Tuning a nanobody against an AbiEi antitoxin

The starting design is a nanobody whose three binding loops (CDRs) lie across helices and loops of its target, an AbiEi antitoxin and transcriptional regulator from Bacteroidota.

Target: MESVENKIISYIKRKPKGELLFAEDFIAFADTKRINKALERLHDRKQLTRMAMGIYTRPKEDPVVGKVLPTVEQVARAIAKRDKARIVPTGAQALYQLGLTNQVPINVVFYTDASDRKIQVGKRKITFKKGAARNLSYKGKLSTLAIQAMKSIGKDQIRPEEIQLIRKRIEEEDPTLLQHDLRLAPAWIRILLQSKMPDHD

Starting design: EVQLVESGGGLVQAGGSLRLSCAASGFTFGNLIMYWYRQAPGKQRVVVASIFSPSITDYSNSVKGRFTISRDNAKNTVYLQMNSLKPEDTAVYYCARRIFTPDNRGFHWGQGTQVTVSS

Predicted complex (target, then binder):
Amino acid sequence: MESVENKIISYIKRKPKGELLFAEDFIAFADTKRINKALERLHDRKQLTRMAMGIYTRPKEDPVVGKVLPTVEQVARAIAKRDKARIVPTGAQALYQLGLTNQVPINVVFYTDASDRKIQVGKRKITFKKGAARNLSYKGKLSTLAIQAMKSIGKDQIRPEEIQLIRKRIEEEDPTLLQHDLRLAPAWIRILLQSKMPDHD
Amino acid sequence: EVQLVESGGGLVQAGGSLRLSCAASGFTFGNLIMYWYRQAPGKQRVVVASIFSPSITDYSNSVKGRFTISRDNAKNTVYLQMNSLKPEDTAVYYCARRIFTPDNRGFHWGQGTQVTVSS
Repeated sequence: MESVENKIISYIKRKPKGELLFAEDFIAFADTKRINKALERLHDRKQLTRMAMGIYTRPKEDPVVGKVLPTVEQVARAIAKRDKARIVPTGAQALYQLGLTNQVPINVVFYTDASDRKIQVGKRKITFKKGAARNLSYKGKLSTLAIQAMKSIGKDQIRPEEIQLIRKRIEEEDPTLLQHDLRLAPAWIRILLQSKMPDHD
Repeated sequence: EVQLVESGGGLVQAGGSLRLSCAASGFTFGNLIMYWYRQAPGKQRVVVASIFSPSITDYSNSVKGRFTISRDNAKNTVYLQMNSLKPEDTAVYYCARRIFTPDNRGFHWGQGTQVTVSS
């Protein structure tokens, strides 16, 4: 492998399609300027798809739907993993991930214990905001979404039918993780989610 | 354009079965909760069943054990299998999804499909 581009091609072909690739993954091959030029050429030749500045993928191919790109959440999770940061979705993103709405947020917001950041992903944006340690200590995936969704709606605005939907959604959560996360949640959320669900229309 | 299109309604004798379908276009189901409602003549539209996932469903007491909601996310379609039909099940059946915006906490409804159960 003589050229930077050929070293990159060899490396990426050993990785599964759909995996996110960072420009920093290639630092051993050349300086940053040459790596970025090589990645841009591979993108222009459609051998890579750019998800965000410095972040690329080889899309999976599905026989029915065609190319499948990583989601904005997957990009956010990959960034957090590399930064060794914890992230928690909040606001409209928590509502969307929980399944209460099909409106896809244009600005996807996460609390983080790392630095504030904004990353453009196509027409959408990832926003990382520093959050309080308590908000970053939840362990259950669904219980975290439920708590963040309820905080976003607010105590005075949440309706009984919305509470019942959230309780129904978190039935798939690990009970141990749910119990852990409810102890960290605001009291009004803990009370509403620990209550027995009514069995009627 | 977001559309929900119900099909599979019709006339059936009491004790019979029907399967309703709801095809969605203009959006992807994903994790979105989906509903079946019905409206009997002269009555309000009421929930029949809801589905988050194949393992998380809910039913009104009047249809528990007789009706089954299911979904096929690859086909963007929700189903309602109706067994042991009774004349009381006669209604227009609507597929629905939630609207959750700052200004609107209502539903987006399909056009409906008529189910008539004769004695």

Numbering runs sequentially along each chain, without an antibody scheme. CDR1 follows the target loop around G99 and N102, CDR2 rests on the helix bearing L165 and R169, and CDR3 reaches I153, R159 and E162. All structures, and all verdicts on whether binding rises or falls, are computed rather than measured.

1. Would R105K tighten or loosen the grip on the target? Tighten it greatly, the prediction says. In CDR3, R105 forms a salt bridge with target E162 but sits near the positive R159. Lysine instead hydrogen-bonds to the target's S152 backbone and lies against Q157. The pose shifts: binder I33 gains contact with target G99, L100 and L165, while binder S53 loses its hydrogen bond to E172. Relief of charge repulsion may contribute. K105 is carried forward.

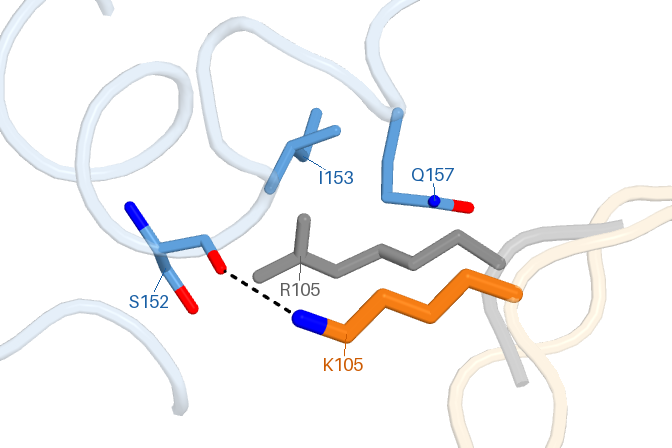
R105K near target S152, I153 and Q157, with the old binder laid onto the new pose (old side chain gray, new orange, target blue). Each close-up shows one of several predicted models, with close polar atoms joined by dashes; some don't hold up in repeat predictions, and the text doesn't count them.

2. How does T57S + D58E + G106I + F107L affect binding strength? Predicted strength falls sharply. Binder T57 and D58 lie by target K168, F107 rests on target R159, and G106 has no steady partner. The variant cannot be placed reliably, so the responsible mutation is unclear, and none is kept.

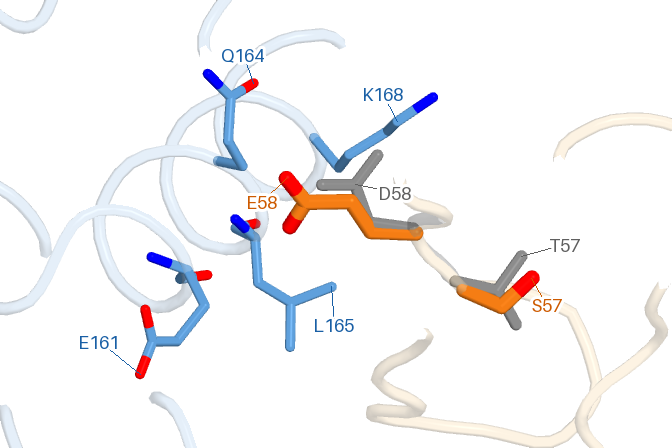
T57S + D58E laid onto the earlier pose, near target E161, Q164, L165 and K168.

3. Assume L32S + I33Y + I56Y + K105N is introduced. Is binding predicted to drop? Yes, steeply. Binder L32 touches target T101 and N102, while I33 and I56 share target L165. Tyrosines might crowd that hydrophobic patch, and asparagine may not reach the target's S152 backbone as lysine does. No dependable pose emerges to check either idea, and the set is dropped.

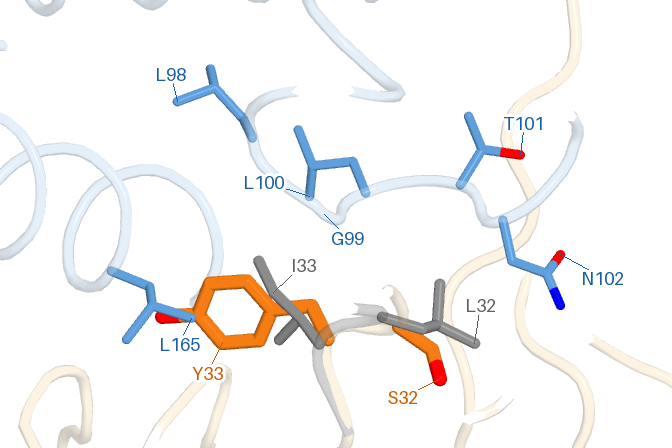
L32S + I33Y laid onto the earlier pose, beside target L98 through N102 and L165.

4. Should you prioritize R98T + F100N? No, predicted binding is far weaker, with no settled pose. Binder R98 forms a salt bridge with target E162 and a hydrogen bond to the Q157 backbone, while F100 nestles against target L95, L100 and I153. Short, neutral, polar replacements would probably sacrifice both the charge pairing and the hydrophobic packing.

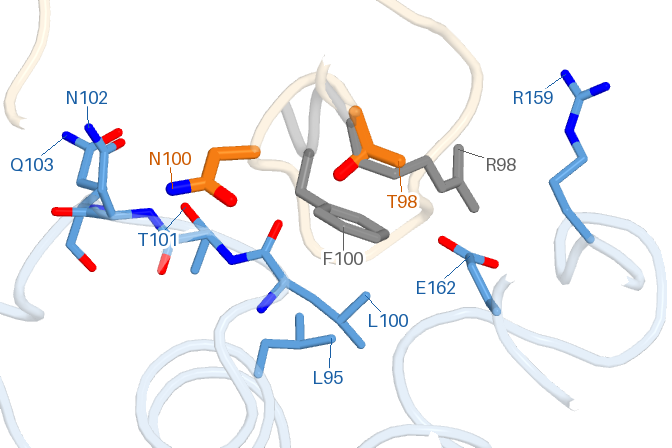
R98T + F100N laid onto the earlier pose, near target L95, L100, R159 and E162.

5. Would L32Y + S50T tighten or loosen the grip? Loosen it considerably in the model, leaving the pose uncertain. Tyrosine may be too bulky where binder L32 meets target T101 and N102. Binder S50 only grazes target L165, but its share cannot be separated. Neither mutation stays.

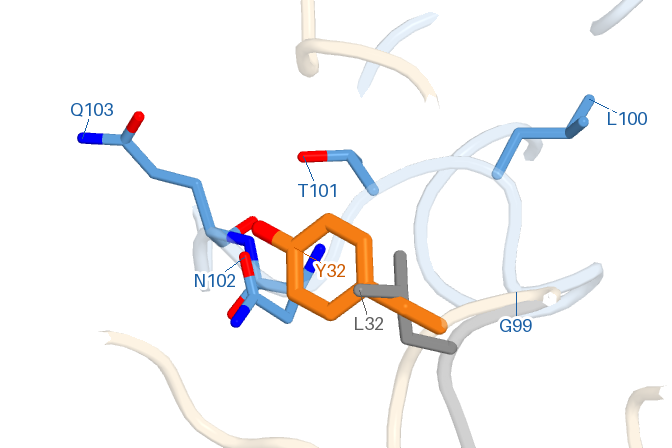
L32Y laid onto the earlier pose, beside target G99 through Q103.

6. What does I33Q do to binding strength? Computed strength decreases greatly, and no clear pose remains. Binder I33 makes a backbone-to-backbone hydrogen bond with target G99 and contacts target L100 and L165. Glutamine has the same backbone, so the likely trouble is its longer, polar side chain among those leucines. I33 stays.

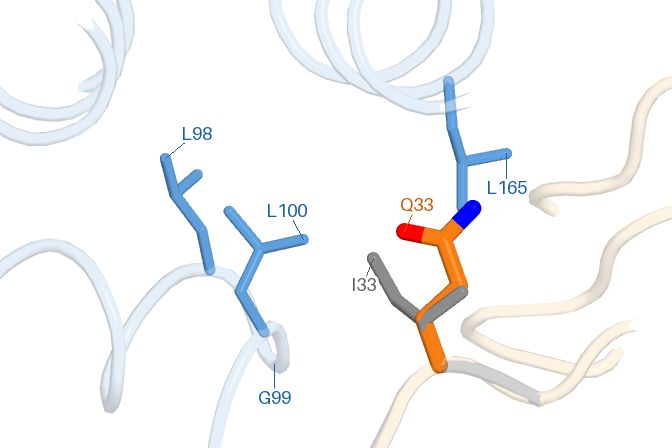
I33Q laid onto the earlier pose, near target L98, G99, L100 and L165.

7. Suppose I56P + D58E + R98K + G106E is made. Is binding predicted to drop? Yes, by a lot, and the set is discarded. Proline could distort CDR2 where I56 meets target L165 and R169. Lysine keeps R98's charge but may not reach both target E162 and the Q157 backbone. Without a trustworthy pose, these remain guesses.

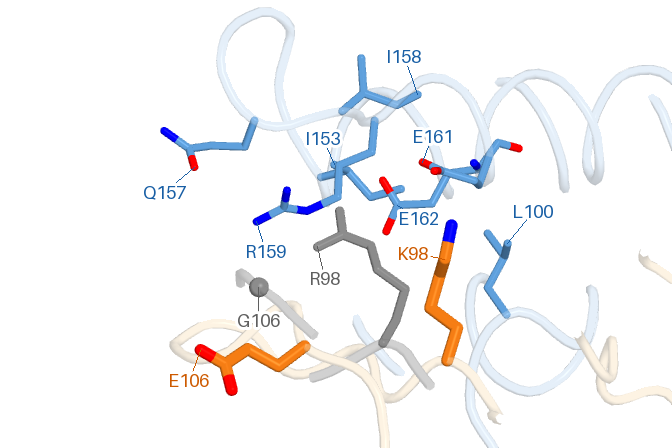
R98K + G106E near target I153, Q157, R159, E161 and E162.

8. Does K105E deserve priority? No, expected binding falls heavily and the placement becomes unreliable. Glutamate cannot donate the hydrogen bond that binder K105 gives to the target's S152 backbone, and its negative charge may suit that site poorly.

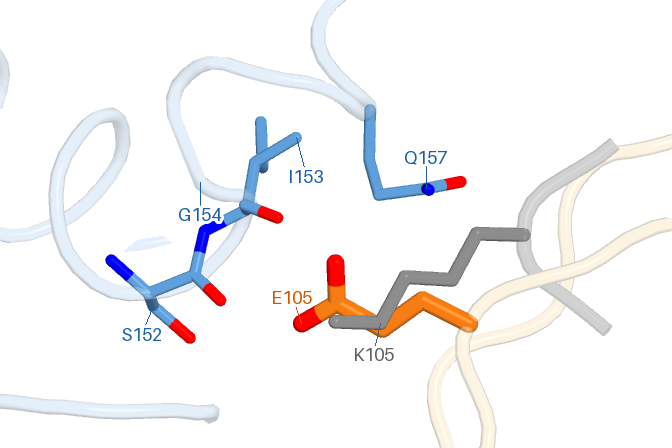
K105E near target S152, I153, G154 and Q157.

9. Would T28L + N31F + I33L + F100Y tighten or loosen the grip? The predicted grip is much looser, with no convincing pose. In the best design so far, T28 and N31 hydrogen-bond to target N102 and Y96, while I33 and F100 occupy hydrophobic sites. Altered branching or a buried hydroxyl might fit badly, but no cause is isolated. The set is left behind.

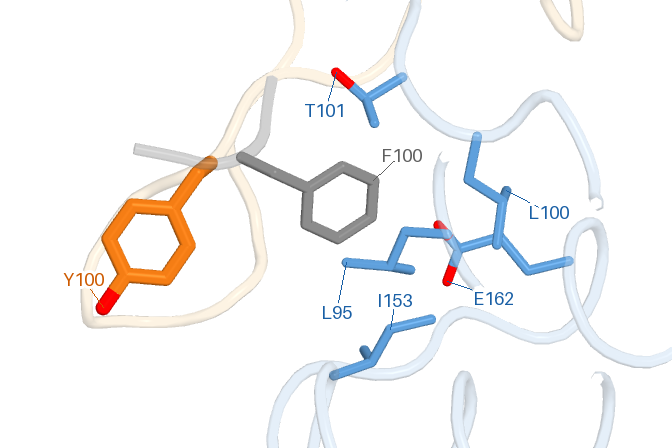
F100Y laid onto the earlier pose, near target L95, L100, T101, I153 and E162.

10. What is the impact of L32G + F52L + I56V + F100L? Predicted binding strength increases. Binder L100 leaves phenylalanine's site for target A92, T101, Q103 and P105, and its backbone hydrogen-bonds to Q103. Binder R98 gains a backbone hydrogen bond to target T101 and contact with I153. Binder L52 meets target G99 and L165, while G32 and V56 only brush the surface. Smaller side chains may let CDR3 settle against the target loop. The whole set is carried forward.

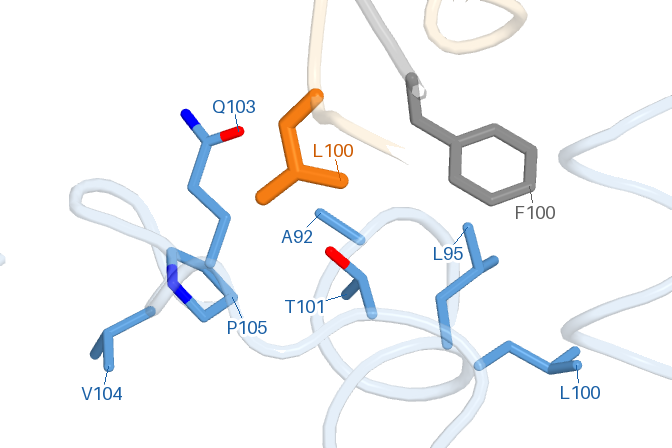
F100L near target A92, L95, T101, Q103 and P105.

11. Assume I33V + L52F is introduced. Is binding predicted to drop? No, it is predicted to rise. Binder V33 keeps the backbone bond to target G99 and the contact with L165, but releases target L100. Binder F52 trades target G99 and L165 for R169, whose flat charged group can suit an aromatic ring. Binder N104 also gains contact with target Q157. Both mutations are kept, though neither can be credited alone.

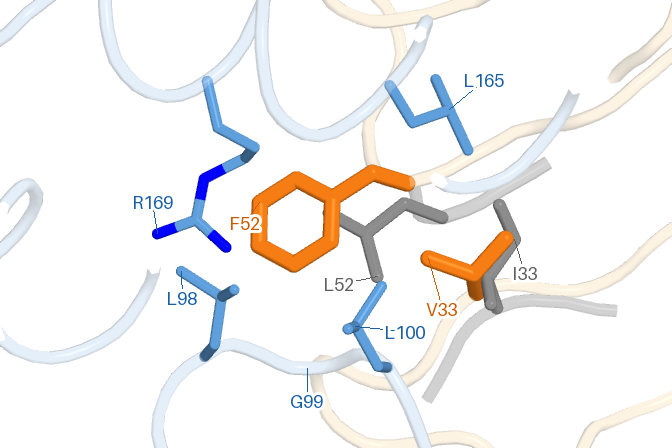
I33V + L52F near target L98, G99, L100, L165 and R169.

12. Should you prioritize D103Y + N104V? No, modelled binding falls. Binder D103 only skims target Q157, but N104 hydrogen-bonds to the target's S152 backbone and rests on I153 and Q157. Neither replacement holds a steady contact. Losing the asparagine's interactions seems the likelier cost.

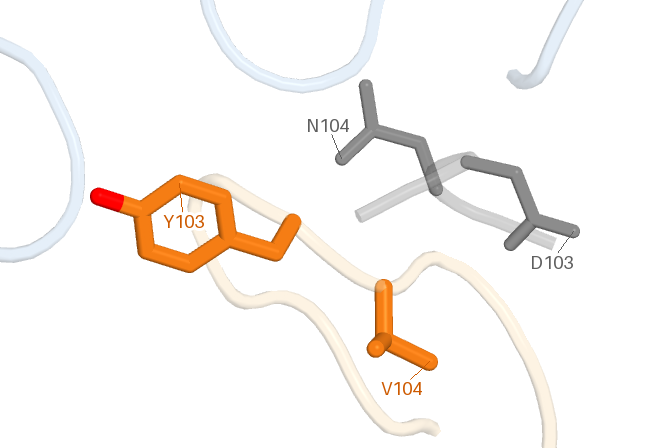
D103Y + N104V, with the old binder laid onto the new pose and no target residue close enough to draw.

13. Would G32L tighten or loosen the grip? Loosen it greatly, by prediction. Leucine presses against target T101 and N102, yet binder F27 loses target N102, R98 loses its bond to target T101, and binder L100 loses target A92. A side chain here seems to prop the other contacts apart, so glycine stays.

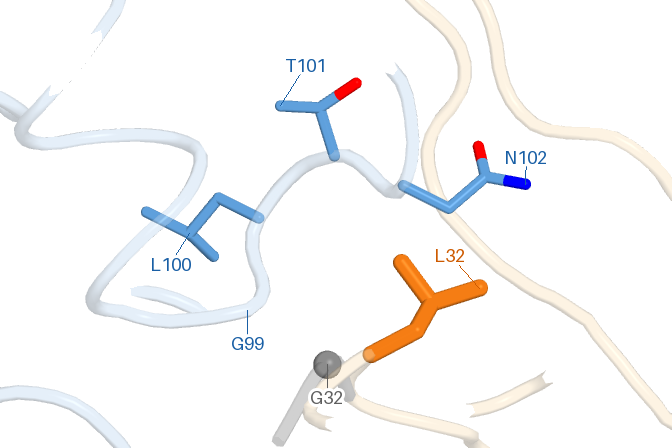
G32L beside target G99, L100, T101 and N102.

14. How does G32L + V33I + F52L + L100F change binding strength? Computed strength decreases sharply. Binder I33 regains target L100, L52 holds target R169, and F100 returns to target L95, L100 and I153. However, the backbone bonds from binder positions 98 and 100 to target T101 and Q103 vanish. G32L is costly alone, so the others' effects are uncertain. None is kept.

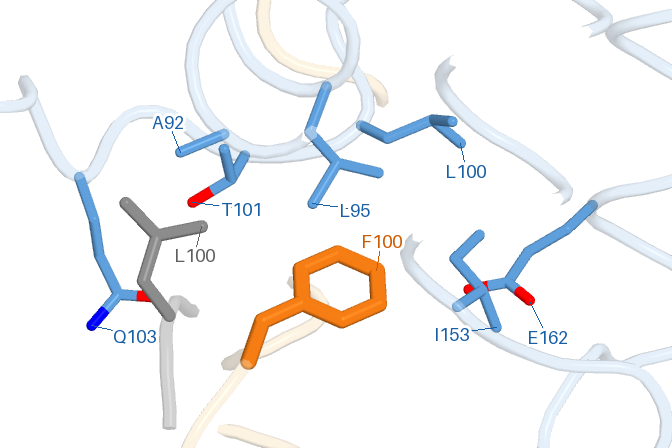
L100F near target A92, L95, L100, Q103 and I153.

15. Suppose K105L is made. Is binding predicted to drop? Yes, substantially. Both side chains lie against target Q157, so the local contacts do not explain it. Elsewhere, binder Y37 loses its packing against target E161, and R98 loses target T101 and I153, suggesting that lysine helps seat the binder. K105 stays.

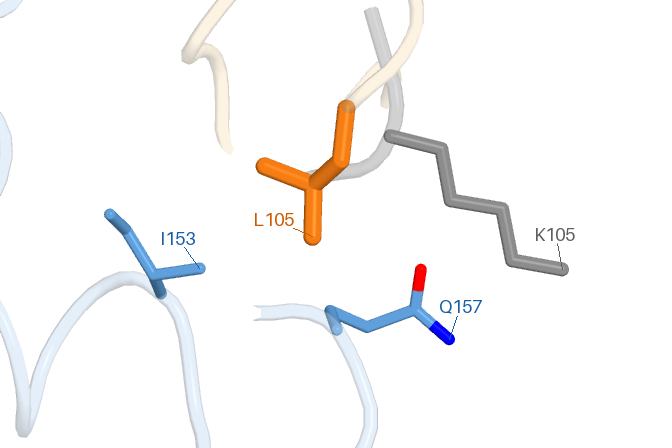
K105L near target I153 and Q157.

The overall best design comes from trial 11. It differs from the start by L32G + I33V + I56V + F100L + R105K and is predicted to bind far better.

Final design: EVQLVESGGGLVQAGGSLRLSCAASGFTFGNGVMYWYRQAPGKQRVVVASIFSPSVTDYSNSVKGRFTISRDNAKNTVYLQMNSLKPEDTAVYYCARRILTPDNKGFHWGQGTQVTVSS

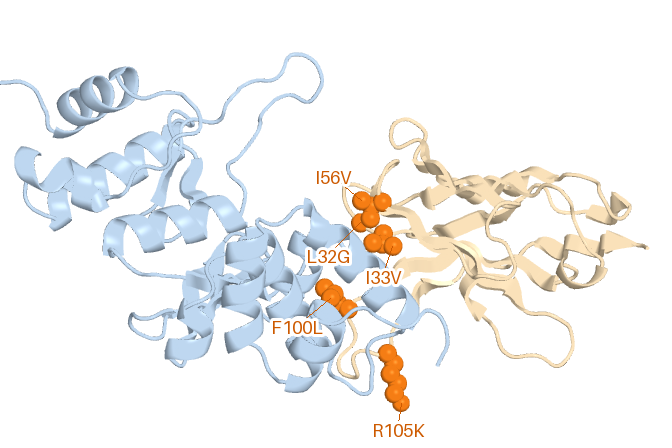
The final complex, with the target pale blue, the binder pale orange and side chains that differ from the start as orange spheres.

The predictions favor a binder that fits closely against the target loop from G99 to P105. That means glycine at binder position 32, a compact hydrophobic residue such as valine at 33, and leucine at 100, with backbone hydrogen bonds to target G99, T101 and Q103. Along the target helix, the favored design sets F52 and V56 against R169, V33 and V56 against L165, acidic D58 against K168, and Y35 and Y37 against E161. In CDR3, it pairs R98 with target E162, polar N104 with the S152 backbone, K105 with Q157, and F107 with R159 and E162.

Single mutations argue most directly against leucine at 32, glutamine at 33, and arginine, glutamate or leucine at 105. The other preferences rest on grouped mutations or modelled contacts and are less certain.